# Side-chain swaps in an antibody Fv against 6-carboxy-5,6,7,8-tetrahydropterin synthase

The binder covers a patch of loops and short helical segments on 6-carboxy-5,6,7,8-tetrahydropterin synthase from an unclassified Gemmatimonadota bacterium. This surface combines charged residues with an alanine-rich stretch. All structures here, and all gains, losses and ties in binding, are computed estimates rather than measurements.

Target: MGYLTRVVEFTATHRFPDQPEFAGATKDHSHRYRCLVTIKGAFDPARRGVMSLKAFDALLEREIVARFDGRHINEDIAAFAAGSWLATGEALAVYVWDRIVAAGLPQGVALHGVRIEESPHLYSEYYGER

Starting Fv: VH: QVQLQQSGPELVRPGASVKMSCKASGYNFTDYGMHWVKQRPGQALEWIGMISSYDGITTLNQKFRGKATLNVDKSSNTAYMQLSSLTSEDSAVYYCARIDGPHSYWGQGTTLTVSS VL: DIQMTQSPASLSASVGETVTITCRASENIDNHLTWYQQKQGKSPQLLVYNVKYLAEGVPSRFSGSGSGTQFSLKINSLQPEDFGGYFCQHRYDYIATFGGGTKLEVK

The two are predicted to dock like this:
Amino acid sequence: MGYLTRVVEFTATHRFPDQPEFAGATKDHSHRYRCLVTIKGAFDPARRGVMSLKAFDALLEREIVARFDGRHINEDIAAFAAGSWLATGEALAVYVWDRIVAAGLPQGVALHGVRIEESPHLYSEYYGER
Amino acid sequence: QVQLQQSGPELVRPGASVKMSCKASGYNFTDYGMHWVKQRPGQALEWIGMISSYDGITTLNQKFRGKATLNVDKSSNTAYMQLSSLTSEDSAVYYCARIDGPHSYWGQGTTLTVSS
Amino acid sequence: DIQMTQSPASLSASVGETVTITCRASENIDNHLTWYQQKQGKSPQLLVYNVKYLAEGVPSRFSGSGSGTQFSLKINSLQPEDFGGYFCQHRYDYIATFGGGTKLEVK
């Protein structure tokens, strides 16, 4: 059983509702997000890793970078519209998890975790427990 | 490429209901909301509402509460709008649209004629 | 509710002229203002988003300006294909409001 982590980056804008607990974050602001996706599965040290890196990169580009880069999360992504999810790091991690599961991984490969880093000192993780 | 294909024209009598569809292709349907817009001949665009294709939560223009009902079917990538208690004032072209910051994609429109 | 007031409702001009269409919001909407063109019998098409950014393929003779409550769309050196309808739109958190529209007709 091996673990493989790939990192992708994107820049996106978000805001929180105009409520006291969100003071200082209710206006549009941007982050350079790092998204770390960890998969697990069998590998053969002589013949192959857990998953093709080319296939893994293509999956993450399509399901993460193309969705978020240059976007306003609250305005452009239906899951984060008013009355739906807050655009927190935790909710982004769950959203990314759901997209990768829906897109599908190769036979014998499972998603282990998603980590969203909003800044060098702040990250959120999701491991599939709901 | 993104396409929104709307259902064909409808001719209905006053008091009836109608359900029209908007089938999406070329993108992940659950990532973007679907807007519905009314336009009477020679008139301005009038926003009806939006439905999140992710969770089905809707926001309606107050003028269309009780008139329009929005739904989505994720398995067929299709948004639906039902208009009830039709009158001649409902005769219009109805558009579905995906609207995000730098882009907008509109269906071709569905013409509804309400006639006695 | 935010209301968008667009003026003029109708405008006649000749090819080669420069025209300006205005849109006023009932309250401050920052830069959440979009312009659409709609040719007769067609779906609306995006011209300008976030006040001043041209959509892909839109000629540079179009320009948007303004902020807060007052916004303008300017068309320099009108071409024959520019005649038709123009609409401003405010959008925030997936809620949209359209202006009343401007019909640009050939003189």

Heavy- and light-chain residues carry the prefixes H: and L:, and target residues carry none. Numbering is sequential along each chain. Each variant is compared with the reference, the best design so far.

## 1. H:Gly33Phe and H:Ser52Leu

The predicted grip of the H:Gly33Phe, H:Ser52Leu variant loosens sharply. In the reference, H:Gly33 grazes Ala78 and H:Ser52 hydrogen-bonds to its backbone. The variant has no reliable pose, but both swaps add bulk near this alanine, and leucine cannot make the side-chain bond.

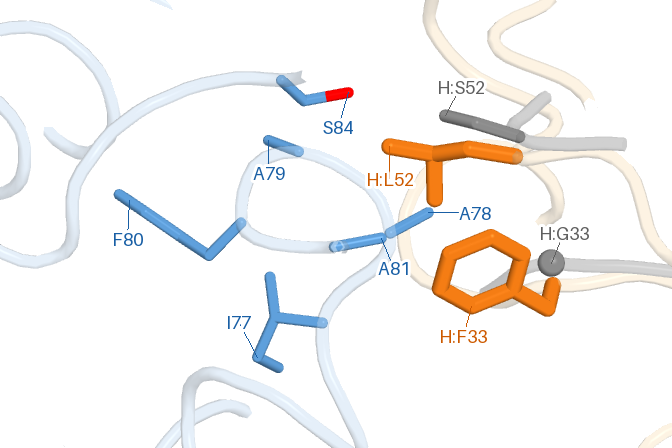
H:Gly33Phe and H:Ser52Leu laid onto the earlier pose near Ala78 and Ala79, with old side chains gray, new ones orange and target residues blue. Each close-up shows one of several predicted models, with close polar atoms joined by dashes; the text counts only contacts that most of the models share.

## 2. H:Ser52Asn and H:Asp100Glu

With H:Ser52Asn and H:Asp100Glu, the binder is predicted to bind much more loosely. H:Asp100 ordinarily forms a salt bridge with Arg71 and packs against Asp76. Both swaps lengthen polar side chains, but their effects cannot be separated, and the variant's placement is uncertain.

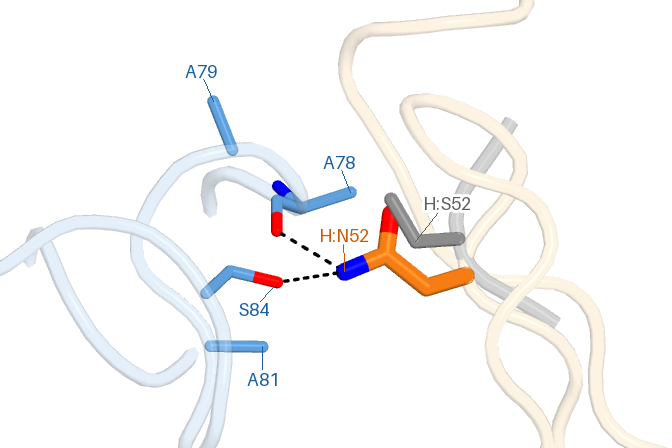
H:Ser52Asn beside Ala78, Ala79 and Ser84.

## 3. L:Tyr94Phe

Computed affinity after L:Tyr94Phe is reduced. The tyrosine packs on Glu75 and Ala81 and hydrogen-bonds to the backbone of Glu75 and Ile77. Phenylalanine yields no dependable pose, and because it lacks only the hydroxyl, that group probably helps seat CDR-L3.

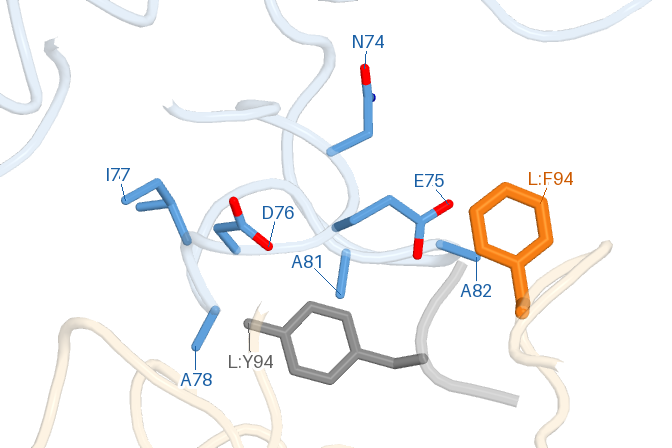
L:Tyr94Phe laid onto the earlier pose near Glu75, Ile77 and Ala81.

## 4. H:Gly101Thr and H:Pro102Arg

The H:Gly101Thr, H:Pro102Arg variant is expected to bind better. Threonine keeps glycine's backbone bond to Asp76 and adds side-chain hydrogen bonds to Glu75 and Asp76, as suits a hydroxyl facing acidic residues. Arginine merely brushes Gly70, much as proline brushes Arg71. Elsewhere, packing on Ala81, Ala82 and Ser84 appears, while CDR-L3 loses bonds to Arg15 and Glu75. Both swaps enter the reference and share the credit.

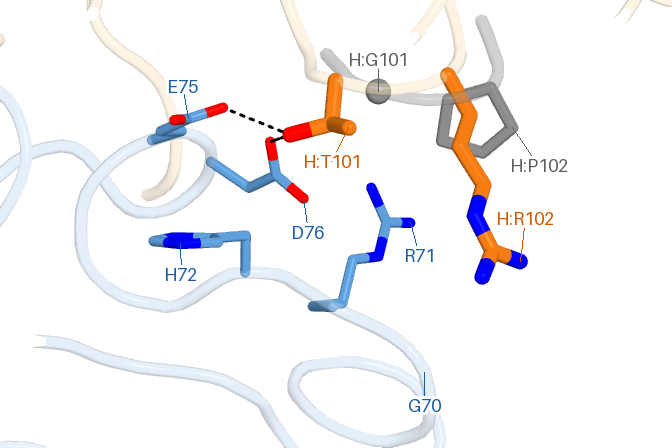
H:Gly101Thr and H:Pro102Arg near Gly70, Glu75 and Asp76.

## 5. H:Ser52Ala and L:Tyr92Phe

With H:Ser52Ala and L:Tyr92Phe, the modelled grip loosens. Each swap removes a hydroxyl. Position H:52 makes only glancing contact before and after, while L:Phe92 still packs on Arg15 but loses the backbone hydrogen bond to it. Heavy-chain packing on Ala81, Ala82 and Tyr95 also disappears, although an Arg15 salt bridge returns. No single cause stands out.

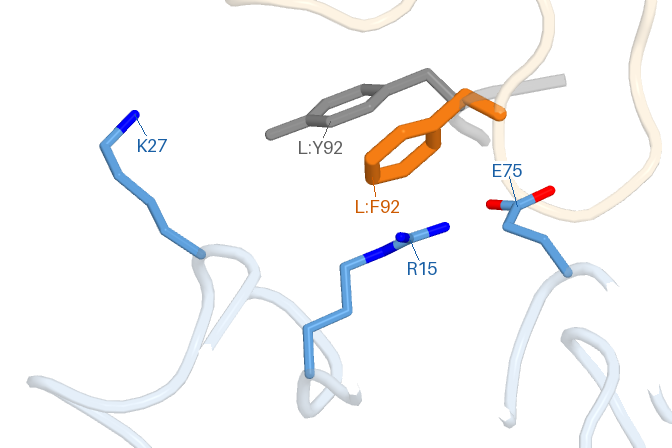
L:Tyr92Phe near Arg15, Lys27 and Glu75.

## 6. H:Tyr54Thr and H:Thr101Lys

Carrying H:Tyr54Thr and H:Thr101Lys, the binder is predicted to hold far more loosely. H:Tyr54 covers Ala78, Ala79, Trp85 and Tyr95 and hydrogen-bonds to Asp98. No trustworthy pose emerges. Threonine may be too small for that surface, and lysine, despite its complementary charge, may be too long to replace H:Thr101 at Glu75 and Asp76.

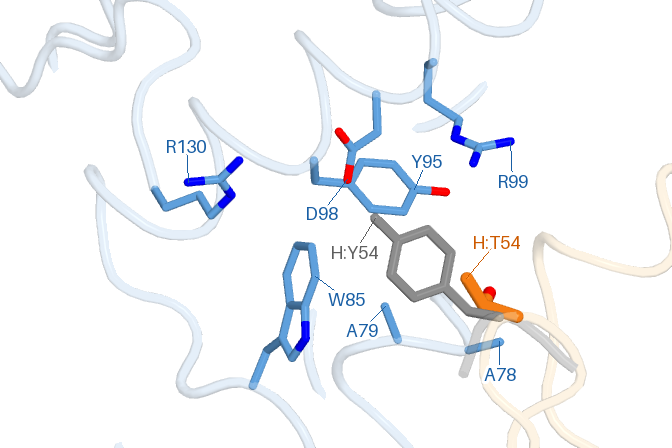
H:Tyr54Thr near Ala78, Ala79, Trp85 and Tyr95.

## 7. H:Ser52Arg

Predicted affinity after H:Ser52Arg is greatly reduced. Serine only skims Ala78, Ala79 and Ala82, so little direct contact is at stake, yet the variant cannot be placed with confidence. A long, charged side chain probably finds too little room among these alanines.

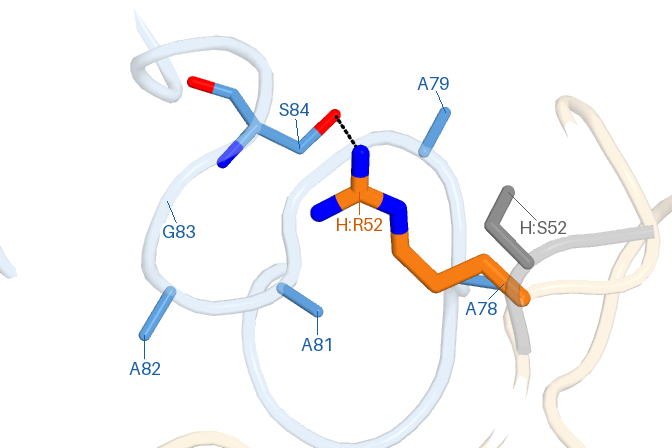
H:Ser52Arg beside Ala78, Ala79 and Ala82.

## 8. H:Asp31Ser and H:Tyr32Trp

The H:Asp31Ser, H:Tyr32Trp variant is expected to bind much worse. In the reference, H:Asp31 forms salt bridges with Arg67 and Arg99, and H:Tyr32 hydrogen-bonds to Arg71. The new pose is unresolved, but the swaps remove both the charge and the phenolic hydroxyl facing these arginines.

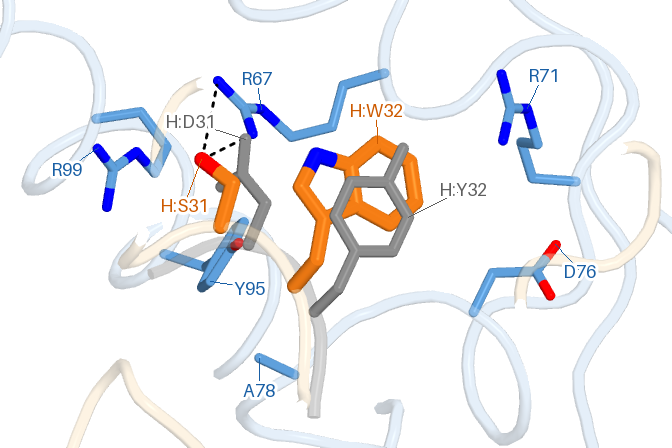
H:Asp31Ser and H:Tyr32Trp near Arg67, Arg71 and Arg99.

## 9. H:Asp31Tyr and L:Tyr94His

With H:Asp31Tyr and L:Tyr94His, the computed grip loosens. H:Tyr31 packs on Arg67 and Arg99 and hydrogen-bonds to Glu63, but forfeits the salt bridges. L:His94 keeps the packing that tyrosine now makes on Ala81 and Gly83, and adds Ala82 and a bond to the Ala81 backbone. The H:Asp100 bridge to Arg71 also breaks, so lost charge pairing may outweigh the new contacts.

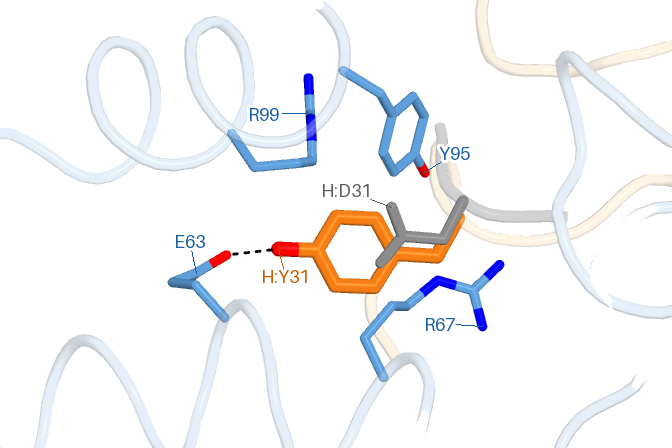
H:Asp31Tyr near Glu63, Arg67 and Arg99.

## 10. H:Tyr32Gly and H:Ser53Asn

With H:Tyr32Gly and H:Ser53Asn, the binder is modelled as binding more loosely. Glycine gives up the hydrogen bond to Arg71, while position H:53 only grazes Ala78 with either side chain. The unreplaced arginine contact is the likelier cost, though it is not isolated.

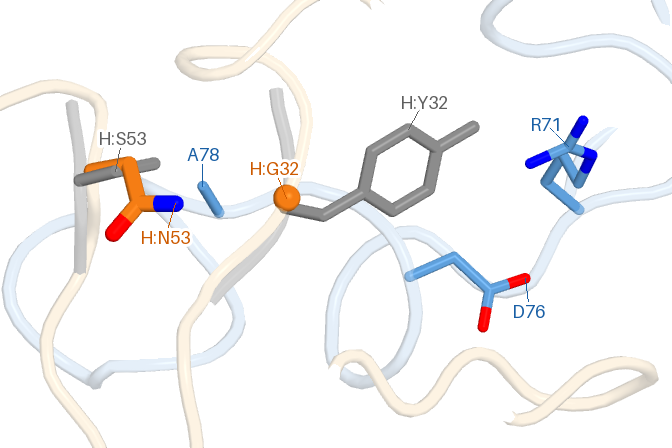
H:Tyr32Gly and H:Ser53Asn near Arg71, Asp76 and Ala78.

## 11. H:Asp31Gly and H:Tyr32Glu

Estimated affinity after H:Asp31Gly and H:Tyr32Glu is essentially unchanged. Glycine loses the bridges to Arg67 and Arg99 and bonds to Tyr95 through its backbone. Glutamate replaces tyrosine's hydrogen bond with salt bridges to Arg67 and Arg71. The negative charge thus moves one position along, apparently compensating. The reference stays as it is.

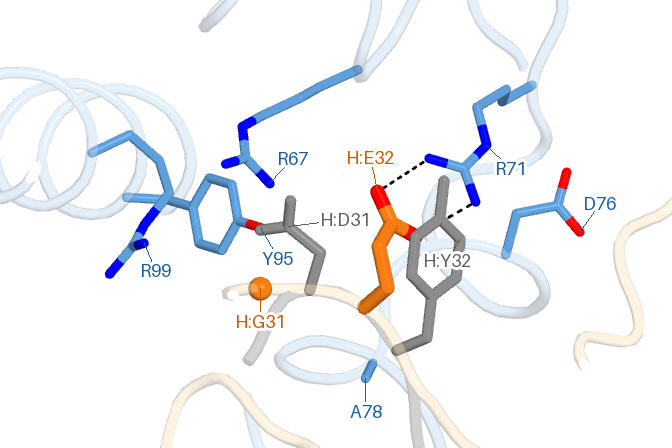
H:Asp31Gly and H:Tyr32Glu near Arg67, Arg71 and Arg99.

## 12. H:Tyr54Leu

The H:Tyr54Leu variant is predicted to bind far worse. Leucine packs only on Ala79, giving up Ala78, Trp85, Tyr95 and the Asp98 hydrogen bond. The H:Asp31 bridge to Arg67 is lost too. Hydrophobicity alone seems insufficient on a patch that a broad ring can span.

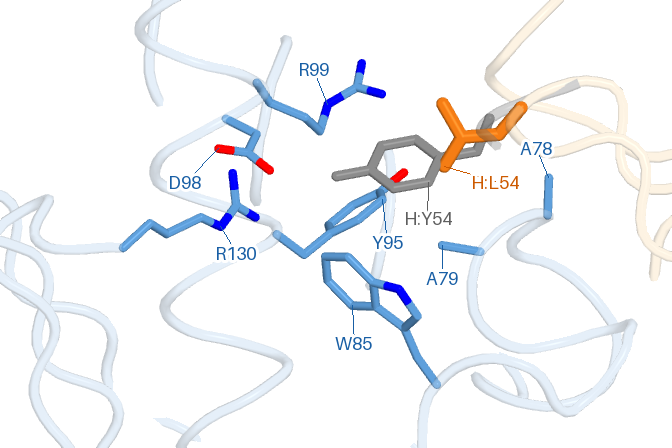
H:Tyr54Leu near Ala78, Ala79, Trp85 and Tyr95.

## 13. H:Ser52Asn and H:Ser53Thr

With H:Ser52Asn and H:Ser53Thr, the predicted grip tightens. Where serine only skims the surface, asparagine packs on Ala78 and hydrogen-bonds to its backbone and to Ser84. H:Thr53, like serine, hardly meets Ala78. CDR-L3 regains bonds to Arg15, while H:Tyr54 loses its bond to Asp98. Both swaps join the reference. Asparagine's tolerance here suggests that H:Asp100Glu hurts variant 2, although the backgrounds differ.

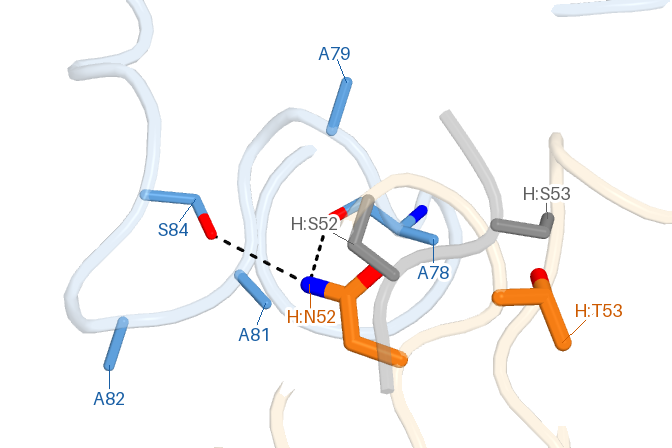
H:Ser52Asn and H:Ser53Thr near Ala78, Ala79 and Ser84.

## 14. H:Asn28Gln and H:Arg98Phe

With H:Asn28Gln and H:Arg98Phe, the binder is expected to bind far more loosely. H:Asn28 brushes Arg67, H:Arg98 lies near the like-charged Arg71, and neither replacement keeps a stable target contact. These changes do not explain the loss. An arginine at the base of CDR-H3 often supports the loop's shape, which may matter here.

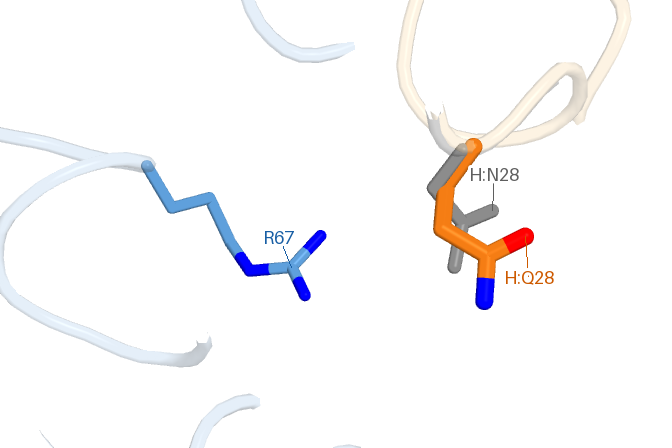
H:Asn28Gln near Arg67.

## 15. H:Arg98His and L:Tyr94Trp

Modelled affinity after H:Arg98His and L:Tyr94Trp is strongly reduced. Histidine makes no lasting target contact. Tryptophan packs on Arg15, Asn74 and Ala82 but abandons the hydrogen bonds to Glu75 and Ile77 that tyrosine makes in this reference. A salt bridge from L:Asp30 to Lys27 also goes. Either swap could be responsible.

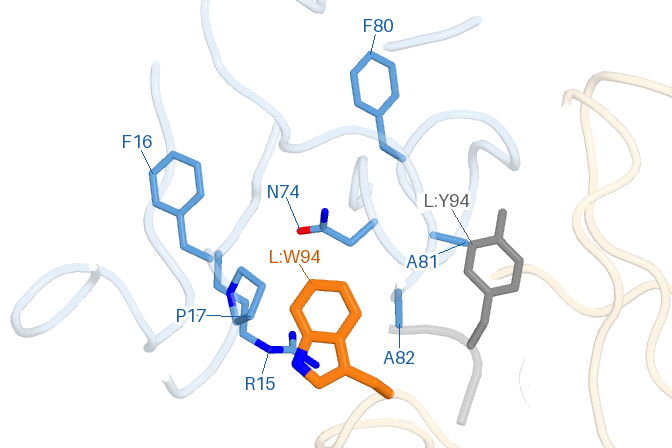
L:Tyr94Trp near Arg15, Asn74 and Ala82, with the old binder laid onto the new pose.

## 16. H:Asn52Phe and L:Tyr94Arg

The H:Asn52Phe, L:Tyr94Arg variant is computed to bind much worse and has no credible pose. Phenylalanine cannot reproduce asparagine's hydrogen bonds and probably crowds Ala78. Arginine could in principle pair with Glu75, but lacks the ring that packs on Glu75 and Ala81.

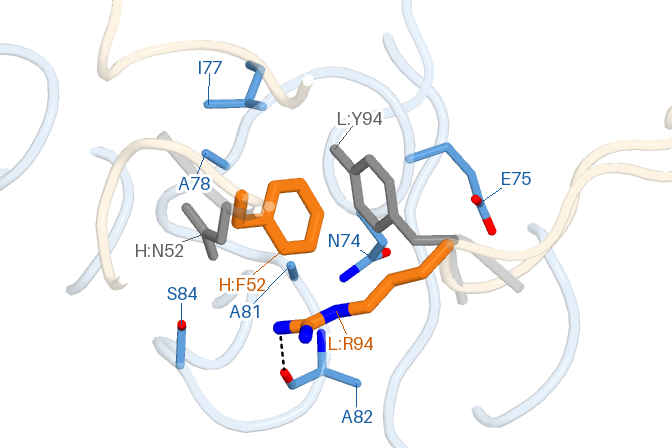
H:Asn52Phe and L:Tyr94Arg near Glu75, Ala78, Ala81 and Ser84.

## 17. H:Tyr54Trp

The predicted grip of the H:Tyr54Trp variant tightens. Tryptophan packs on Ala78, Ala79 and Trp85, just as tyrosine does, and its larger ring may cover them more fully. H:Asp31 and H:Tyr32 gain hydrogen bonds to Arg67, while bonds to Tyr95 and to the Glu75 and Ile77 backbone are lost. The swap is carried forward.

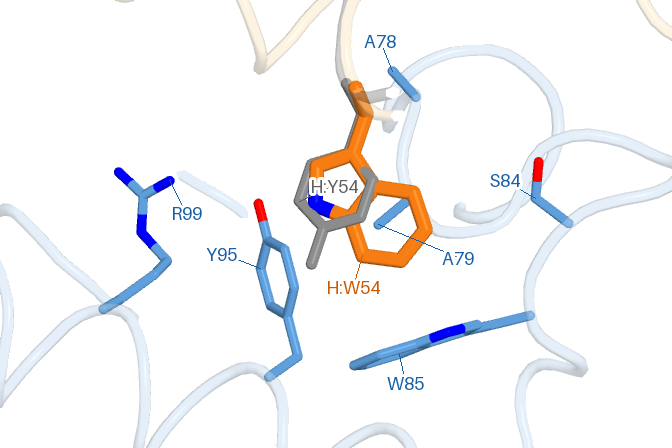
H:Tyr54Trp near Ala78, Ala79 and Trp85.

## The final design and what the target wants

Variant 17 is the best overall, combining H:Ser52Asn, H:Ser53Thr, H:Tyr54Trp, H:Gly101Thr and H:Pro102Arg. It has a confidently modelled interface and is predicted to bind far better than the starting Fv.

Final Fv: VH: QVQLQQSGPELVRPGASVKMSCKASGYNFTDYGMHWVKQRPGQALEWIGMINTWDGITTLNQKFRGKATLNVDKSSNTAYMQLSSLTSEDSAVYYCARIDTRHSYWGQGTTLTVSS VL: DIQMTQSPASLSASVGETVTITCRASENIDNHLTWYQQKQGKSPQLLVYNVKYLAEGVPSRFSGSGSGTQFSLKINSLQPEDFGGYFCQHRYDYIATFGGGTKLEVK

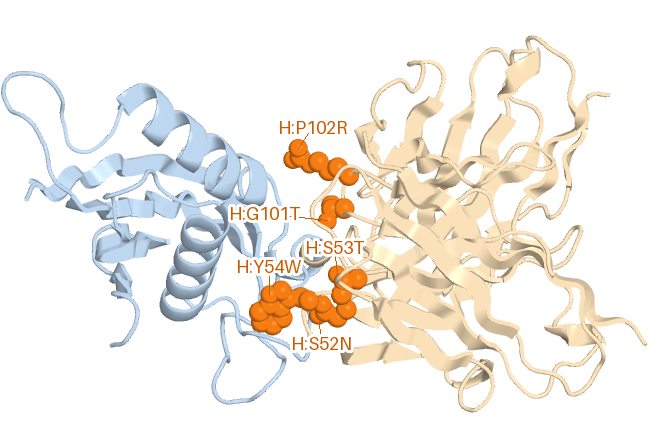
The whole final complex, with the target pale blue, the binder pale orange and side chains that differ from the start as orange spheres.

The predictions favor a broad aromatic ring at H:54, best of all tryptophan, over Ala78, Ala79 and Trp85. At H:52 they favor a compact polar residue, with asparagine reaching both the Ala78 backbone and Ser84. The target's Arg67, Arg71 and Arg99 appear to need an acidic partner in CDR-H1, either H:Asp31 or, with glycine in its place, H:Glu32.

In CDR-H3, the favored pair is H:Thr101, bonding to Asp76, and H:Arg102, resting on Gly70. In CDR-L3, tyrosine is preferred at L:94 against Glu75 and Ala81, while L:Arg91 pairs with Glu75, and L:Tyr92 and L:Asp93 hold Arg15.

The predictions disfavor bulky residues at H:52, smaller non-aromatic ones at H:54, and uncompensated loss of the CDR-H1 charge. Replacing H:Arg98 or enlarging H:Gly33 also looks risky, though that evidence comes only from paired swaps.